# Mutating a minibinder against an IrrE N-terminal-like domain

The target, an IrrE N-terminal-like domain-containing protein from Alphaproteobacteria (possibly one domain of it): MRKAEVMQFAEHVAQELNYTPGSDLFPLVQRLGGEIEYLGFDALEHTQDGSIDIRNHNDFTIYLSQFTGKSRDRFTIAHELGHLFLHYWLQEHNGQHMQAARVGTGRVEWEANWFAAGLLMPHDAVTEHFRKHSDISLLADDFGVSFDAARIRIETLKNQDDIL

The starting design, an 88-residue minibinder: RELTKEEFEAIIEGRAKDLAIIKYMFKLIKESPDGGSPRLVRRFRRDKEELLAIFAKLIGYFRENREEFGDLLEKVERLRRELESLVV

The predicted pose of the binder on its target:
Amino acid sequence: MRKAEVMQFAEHVAQELNYTPGSDLFPLVQRLGGEIEYLGFDALEHTQDGSIDIRNHNDFTIYLSQFTGKSRDRFTIAHELGHLFLHYWLQEHNGQHMQAARVGTGRVEWEANWFAAGLLMPHDAVTEHFRKHSDISLLADDFGVSFDAARIRIETLKNQDDIL
Amino acid sequence: RELTKEEFEAIIEGRAKDLAIIKYMFKLIKESPDGGSPRLVRRFRRDKEELLAIFAKLIGYFRENREEFGDLLEKVERLRRELESLVV
Repeated sequence: MRKAEVMQFAEHVAQELNYTPGSDLFPLVQRLGGEIEYLGFDALEHTQDGSIDIRNHNDFTIYLSQFTGKSRDRFTIAHELGHLFLHYWLQEHNGQHMQAARVGTGRVEWEANWFAAGLLMPHDAVTEHFRKHSDISLLADDFGVSFDAARIRIETLKNQDDIL
Repeated sequence: RELTKEEFEAIIEGRAKDLAIIKYMFKLIKESPDGGSPRLVRRFRRDKEELLAIFAKLIGYFRENREEFGDLLEKVERLRRELESLVV
């Protein structure tokens, strides 16, 4: 899928799940049938910041690192949900076990990152917030993302839209 | 199961990227005639404090396992000193 299609899909998923930007992702993960586990110094193989172990569409575990901040953790959860929706659910894996780690680069990882951006920073919500406040730090705080993620999102939207 | 040296190296590289973001905020604050907006300064300080706590966890572990991770200890201690030097 193209970047714009992935981000639009993520916004659609958020609407179907009644997810409000900036709100806690843990209840959303639980509603989907998933669990979240924090890893320590005896962490899972093949993980840097996080991973997902998908046993079925409604039975999965997201693993988070102790070595990342809150904004990174929220992005990681959104990224792993990208794997659930884009790379498991849409690929029609019917009860097959899938494990994915957030490692390196690749088309699959780019799509998961695009999904995370669309879920956490939907176009209309970000545009309205920035138009009202014109403050990247406030945007980052309210949406629960890093300063850099908020800055990049605004720059991208300014280049694509004339409404900012 | 224990984290491998390669896994720790990847963790440190991710934190170096977080440090780069904090350095960018520091640059914006220093370039501002008014010393940066109060929200930007508050976000910078919060992010700095959070990353320092992560470095402390890594340094503590590597010091207790110096024979295996002494080179990683030195790298993280260098990153921590860079972060500590960013004072507004």

The target site has loops bearing Phe41 and Phe67, and helices bearing Arg72, Asp141 and Phe147. The binder meets it with its opening loop and first two helices. All structures here are modelled, and the effects on binding are predicted from them, not measured. Each variant is compared with the parent sequence, the best design up to that point.

## Glycine at 46, valine at 54

In the binder's second helix, Arg46 forms a salt bridge with target Asp141, and Ile54 rests against target Phe67 and Thr68. True or false: glycine in place of Arg46, with valine in place of Ile54, weakens predicted binding?

True, by a large margin, and no reliable pose emerges. Glycine may loosen the helix and the smaller valine may leave a gap, but their effects cannot be separated.

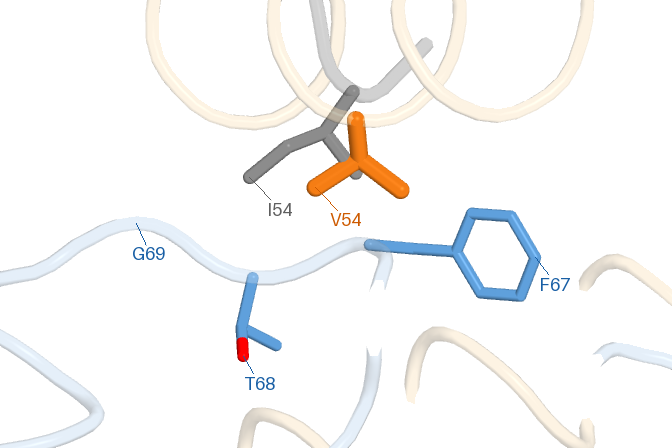
Valine (orange) in place of Ile54 (gray), with target Phe67, Thr68 and Gly69 in blue. Each close-up shows one of several predicted models, with close polar atoms joined by dashes; the text counts only contacts that most of the models share.

## Glutamine at 10, leucine at 50

Binder Ala10 has no steady target contact, while Glu50, in the second helix, touches target Gly69 and hydrogen-bonds to the backbone of target Lys70. How does predicted affinity change with glutamine in place of Ala10 and leucine in place of Glu50?

It falls steeply, and the binder's placement becomes uncertain. Leucine's side chain cannot hydrogen-bond, which may contribute.

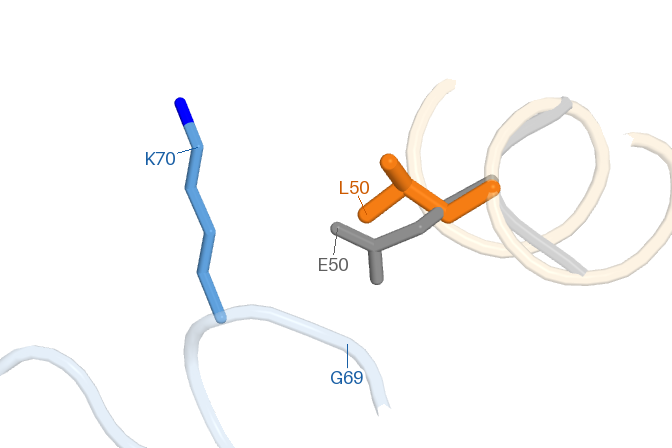
Leucine in place of Glu50, laid onto the parent's pose near target Gly69 and Lys70.

## Lysine at 3

Leu3, in the binder's opening loop, lies against target Phe41 and Ala43 and shares a backbone hydrogen bond with that phenylalanine. With lysine in place of Leu3, is predicted binding increased, decreased or unchanged?

Greatly decreased, with no dependable pose. A charged side chain probably suits this nonpolar patch poorly.

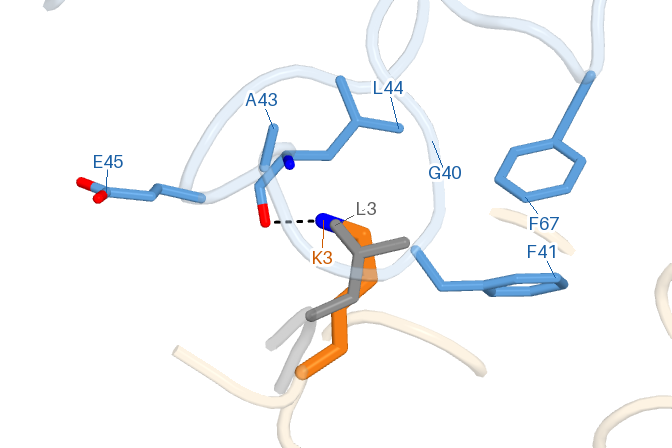
Lysine in place of Leu3, near target Phe41, Ala43 and Phe67.

## Aspartate at 7, alanine at 50, phenylalanine at 58

Binder Glu7 grazes target His46, Glu50 bonds to the target backbone, and Leu58 touches target Phe67. What is the predicted effect on binding of aspartate in place of Glu7, alanine in place of Glu50 and phenylalanine in place of Leu58?

Negative. The modelled complex is uncertain, so a lost hydrogen bond at 50 and crowding at 58 are only possibilities.

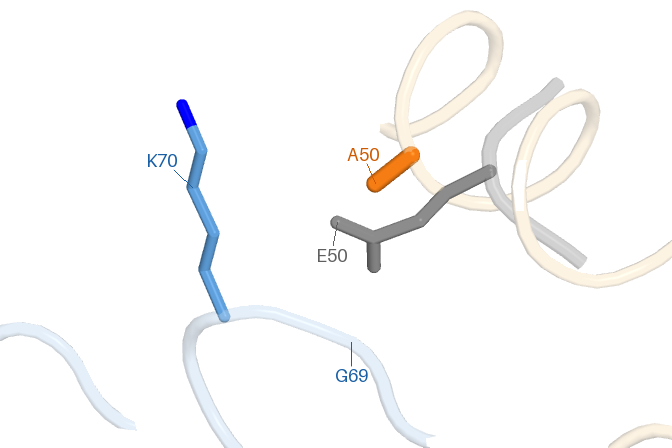
Alanine in place of Glu50, overlaid on the parent's pose by target Gly69 and Lys70.

## Methionine at 61

Tyr61, in the binder's second helix, leans on target Phe41. Would methionine in place of Tyr61 be expected to bind any differently from the parent sequence?

No, essentially no differently, and the mutation is not kept. Binder Met61 and Lys57 now touch target Phe67, while binder Phe8 leaves target Phe41 and binder Arg1 loses its backbone bond to target Ala43. The gains and losses may offset each other.

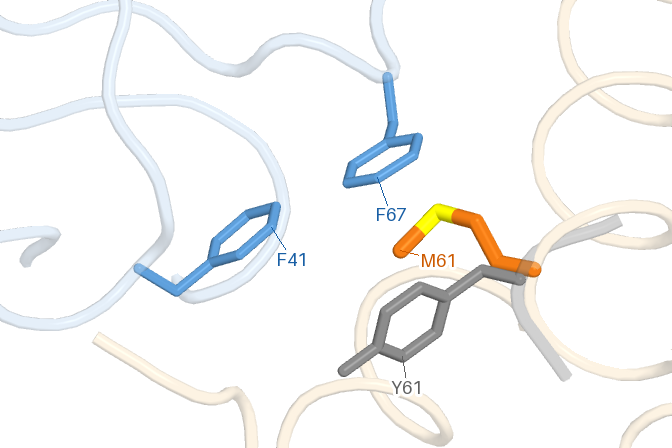
Methionine in place of Tyr61, with target Phe41 and Phe67.

## Lysine at 43

From the binder's second helix, Arg43 forms a salt bridge with target Asp141, hydrogen-bonds to the target's Ser71 and Val145 backbone, and touches its Ser146. True or false: lysine in place of Arg43 makes a weaker predicted binder?

True, and the pose is no longer trustworthy. Lysine keeps the charge, so arginine's reach and branched hydrogen-bonding tip probably matter.

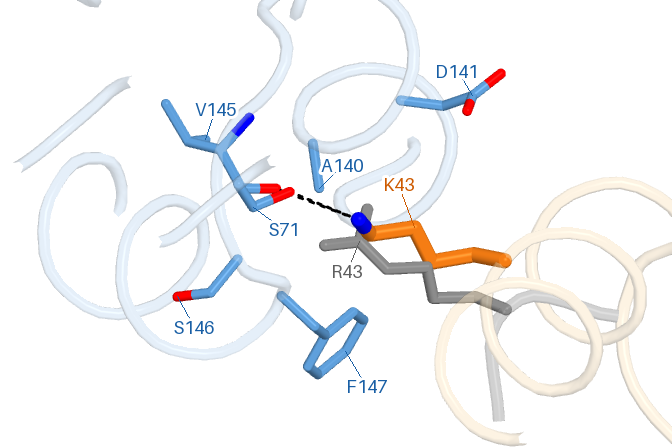
Lysine in place of Arg43, near target Ser71, Asp141 and Val145.

## Methionine at 3, asparagine at 43, lysine at 46

Binder Leu3 sits against target Phe41, while binder Arg43 and Arg46 pair with target Asp141. What happens to predicted affinity with methionine in place of Leu3, asparagine in place of Arg43 and lysine in place of Arg46?

It falls, leaving no clear binding arrangement. Short, neutral asparagine seems unlikely to reach arginine's partners, though any of these mutations could contribute.

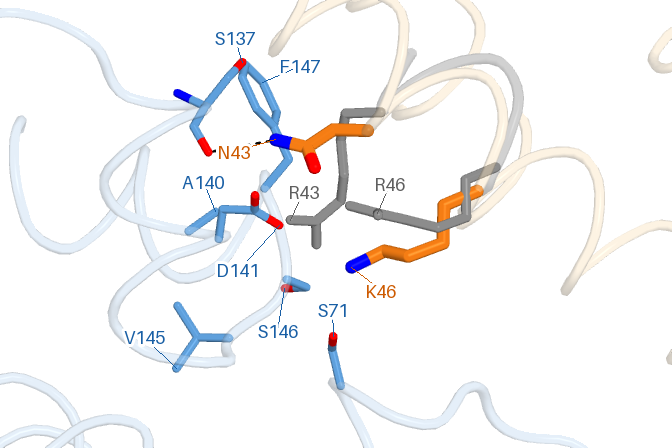
Asparagine in place of Arg43 and lysine in place of Arg46, near target Ser71 and Asp141.

## Threonine at 58

Leu58, in the binder's second helix, presses against target Phe67. What is the predicted effect on binding of threonine in place of Leu58?

Negative. The binder cannot be placed reliably, and the smaller, more polar threonine probably covers the aromatic ring less well.

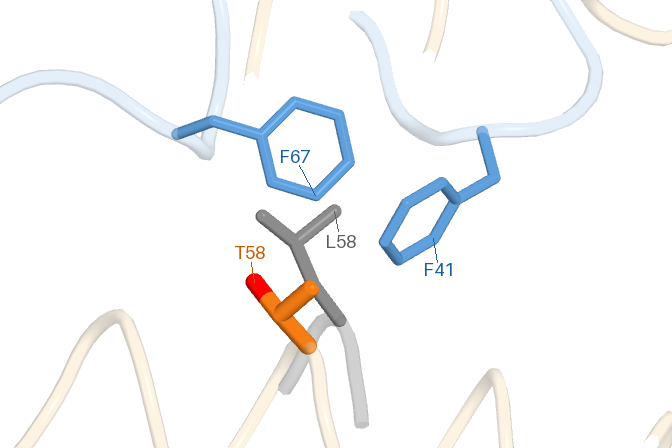
Threonine in place of Leu58, with target Phe41 and Phe67.

## Isoleucine at 2, aspartate at 50

Binder Glu2 only brushes target Phe41 and Asp42, whereas Glu50 bonds to the backbone of target Lys70. Would isoleucine in place of Glu2 and aspartate in place of Glu50 alter predicted binding?

Yes, it weakens, and the pose is uncertain. Aspartate keeps the charge but may be too short for the hydrogen bond; isoleucine's share is unknown.

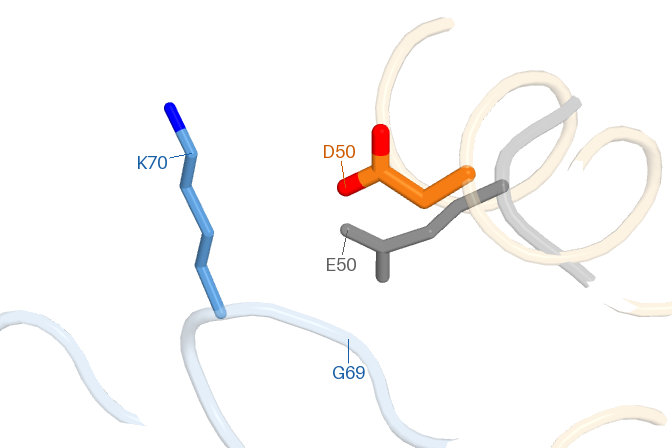
Aspartate in place of Glu50, beside target Gly69 and Lys70.

## Methionine at 2, isoleucine at 8

Binder Glu2 skirts target Phe41, and Phe8, in the binder's first helix, rests on it. True or false: methionine in place of Glu2, with isoleucine in place of Phe8, weakens predicted binding?

True, and no convincing complex forms in the model. Isoleucine may not reproduce the ring's broad contact, although that mutation is not tested alone.

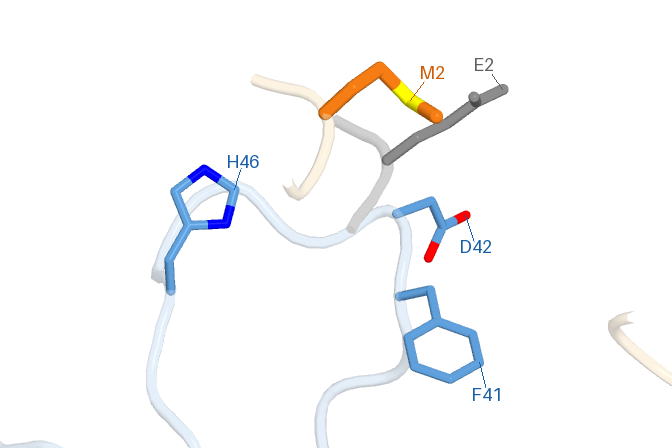
Methionine in place of Glu2, near target Phe41, Asp42 and His46.

## Phenylalanine at 3 and 11, glutamine at 24

Binder Leu3 meets target Phe41, Ile11 meets target Phe67, and Tyr24 lies against target Phe147 and Arg151. How does predicted affinity respond to phenylalanine in place of both Leu3 and Ile11, with glutamine in place of Tyr24?

It drops sharply, with no reliable pose. The added rings may crowd one end of the interface while glutamine removes aromatic packing at the other.

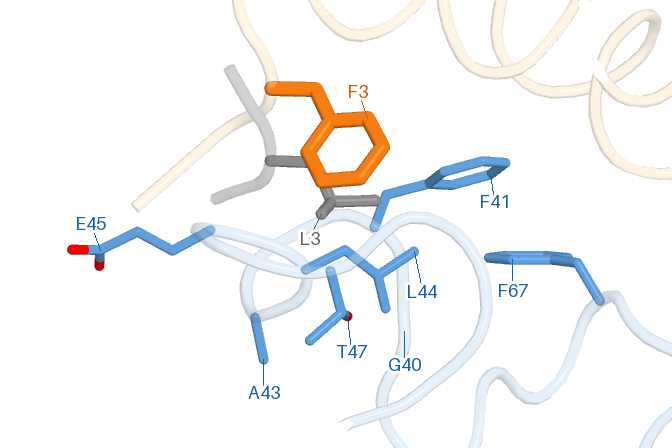
Phenylalanine in place of Leu3, near target Phe41, Ala43 and Phe67.

## Serine at 21 and 43, glutamate at 24

Binder Ile21 touches target Asp148, Tyr24 covers target Phe147, and Arg43 pairs with target Asp141. With serine in place of both Ile21 and Arg43, and glutamate in place of Tyr24, is predicted binding increased, decreased or unchanged?

Decreased, and the binder's position is in doubt. Losing arginine's bonds could be enough, though losing the tyrosine ring may also count.

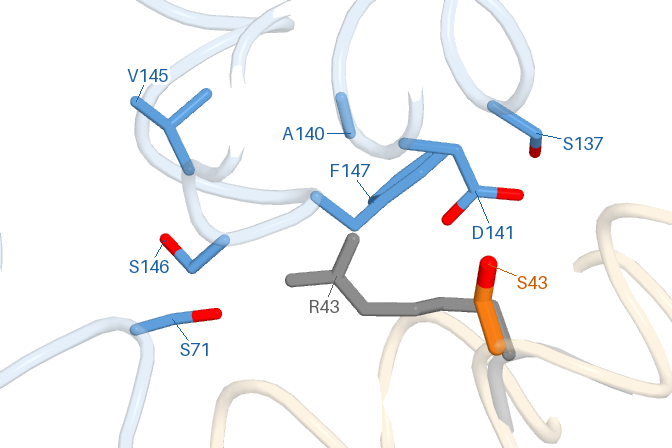
Serine in place of Arg43, near target Ser71, Asp141 and Phe147.

## Lysine at 68

Glu68, in the binder's third helix, makes no steady contact with the target. How does lysine in place of Glu68 affect predicted binding?

Positively, and this variant replaces the starting design as the parent sequence. Lys68 has no steady target partner either, so the contacts do not explain the gain.

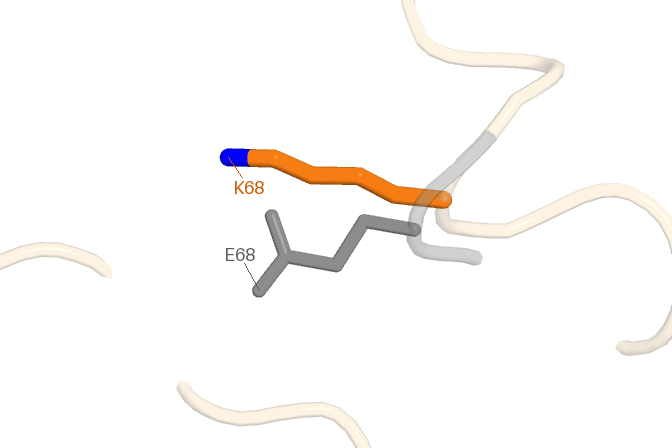
Lysine in place of Glu68, with no target residue near enough to draw.

## Threonine at 21, tyrosine at 26, glutamate at 63

Ile21, in the binder's first helix, touches target Asp148; binder Phe26 and Arg63 have no lasting target contacts. Would threonine in place of Ile21, tyrosine in place of Phe26 and glutamate in place of Arg63 change predicted binding?

Yes, it strengthens, and all three join the parent sequence. Thr21 still touches target Asp148, and the other two remain without steady contacts. A small polar residue may suit that acidic neighbour, but no single mutation can take the credit.

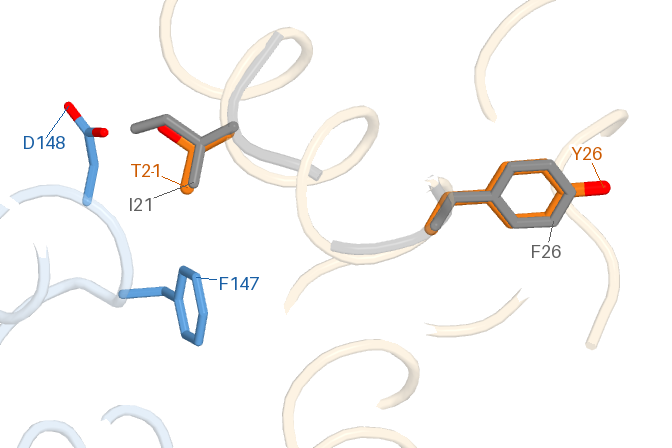
Threonine in place of Ile21 and tyrosine in place of Phe26, with target Phe147 and Asp148.

## Alanine at 21, tyrosine at 50, histidine at 58

Binder Thr21, Glu50 and Leu58 meet target Asp148, Lys70 and Phe67, respectively. Would alanine in place of Thr21, tyrosine in place of Glu50 and histidine in place of Leu58 be expected to bind differently from the parent sequence?

Yes, far more weakly, with no dependable pose. Tyrosine may be too bulky beside the target backbone and histidine too polar for the ring, though the causes are entangled.

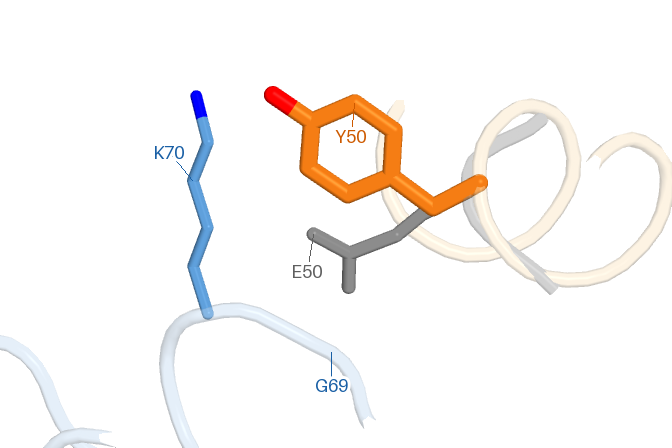
Tyrosine in place of Glu50, superimposed on the parent's pose near target Gly69 and Lys70.

## Glutamine at 14

Gly14, in the binder's first helix, just grazes target Gln48. True or false: glutamine in place of Gly14 weakens predicted binding?

True, and greatly. Gln14 finds no steady partner, and binder Leu3 loses its hold on target Phe41 and Ala43, although binder Phe8 gains contact with target Phe67. The larger side chain may shift the helix enough to dislodge the opening loop.

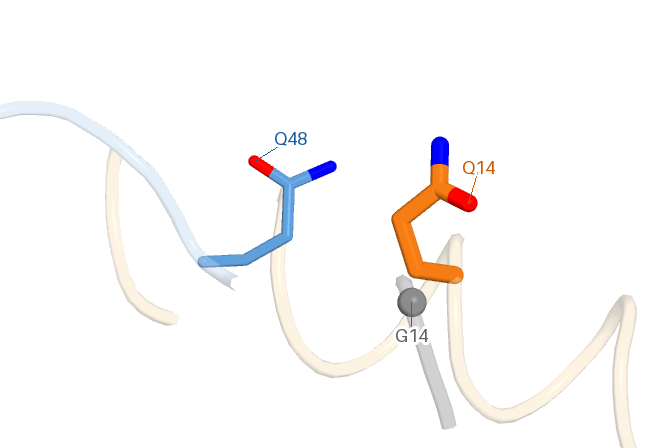
Glutamine in place of Gly14, with target Gln48.

## Aspartate at 7 and 50

Binder Glu7 lightly touches target Glu45 and His46, while Glu50 engages target Gly69 and Lys70. How does predicted affinity change with aspartate in place of both Glu7 and Glu50?

It falls a long way. Asp7 packs against and hydrogen-bonds to target His46, and binder Phe8 reaches target Phe67, but Asp50 has no steady contact. Binder Leu3 also loses its backbone bond to target Phe41 and its contact with target Ala43. The shorter reach at 50 and the loosened loop plausibly outweigh the gains.

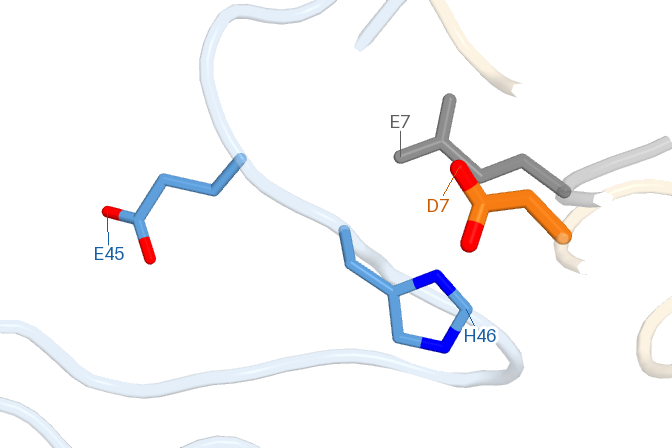
Aspartate in place of Glu7, with target Glu45 and His46.

## Leucine at 16, glutamate at 46

Binder Ala16 has no steady target contact, and Arg46 forms a salt bridge with target Asp141. With leucine in place of Ala16 and glutamate in place of Arg46, is predicted binding increased, decreased or unchanged?

Increased, and both mutations are kept. Neither new residue steadily touches the target, so the contacts leave the gain unexplained. The salt bridge from 46 appears dispensable, at least in this background.

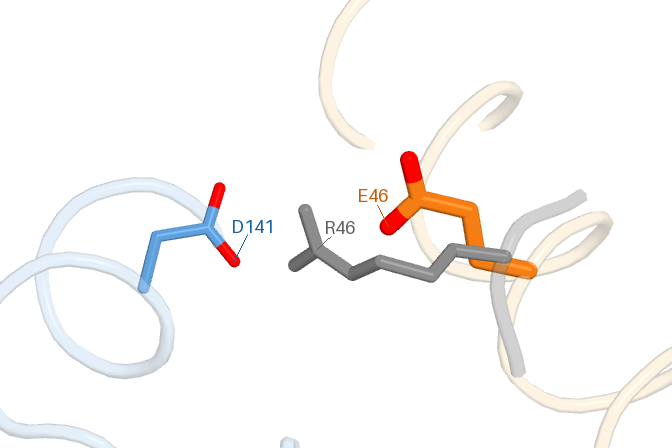
Glutamate in place of Arg46, with target Asp141.

## The resulting design

The best design overall: RELTKEEFEAIIEGRLKDLATIKYMYKLIKESPDGGSPRLVRRFREDKEELLAIFAKLIGYFEENREKFGDLLEKVERLRRELESLVV

It carries Leu16, Thr21, Tyr26, Glu46, Glu63 and Lys68, and is predicted to bind far better than the starting design, with a confidently modelled interface. Among these new residues, only Thr21 steadily touches the target.

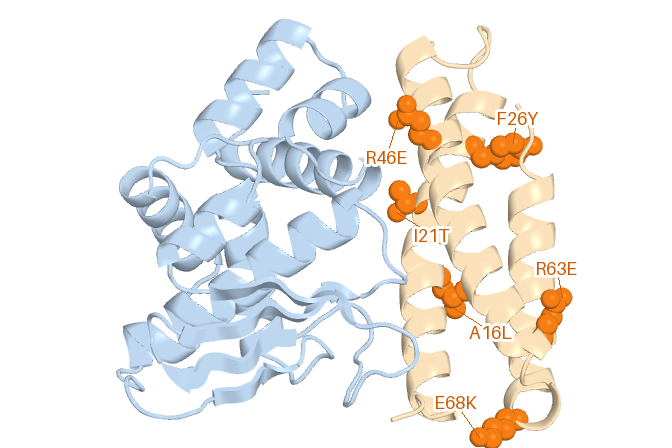
The whole final complex, with the target pale blue, the binder pale orange and the mutated side chains as orange spheres.

## What does this target want from a binder?

The predictions favor nonpolar cover for the target's phenylalanines. Binder Leu3, Phe8 and Tyr61 cover target Phe41; binder Ile11, Ile54 and Leu58 cover target Phe67; and binder Tyr24, Met25, Leu28 and Leu40 cover target Phe147. Single mutations support leucine at 3 and 58, while methionine is tolerated at 61.

They also favor long polar side chains that reach the target backbone: arginine at 43, which pairs with target Asp141 too, and probably glutamate at 50, although that position is never mutated alone. In the final model, binder Arg15, Asp18 and Arg39 form salt bridges with target Asp49, Arg72 and Asp135, respectively, but no variant tests them.

The predictions argue against lysine at 3 or 43, threonine at 58 and glutamine at 14, and every variant that replaces Glu50 fares worse. They favor preserving these positions and exploring those with little direct contact, where most of the retained mutations lie.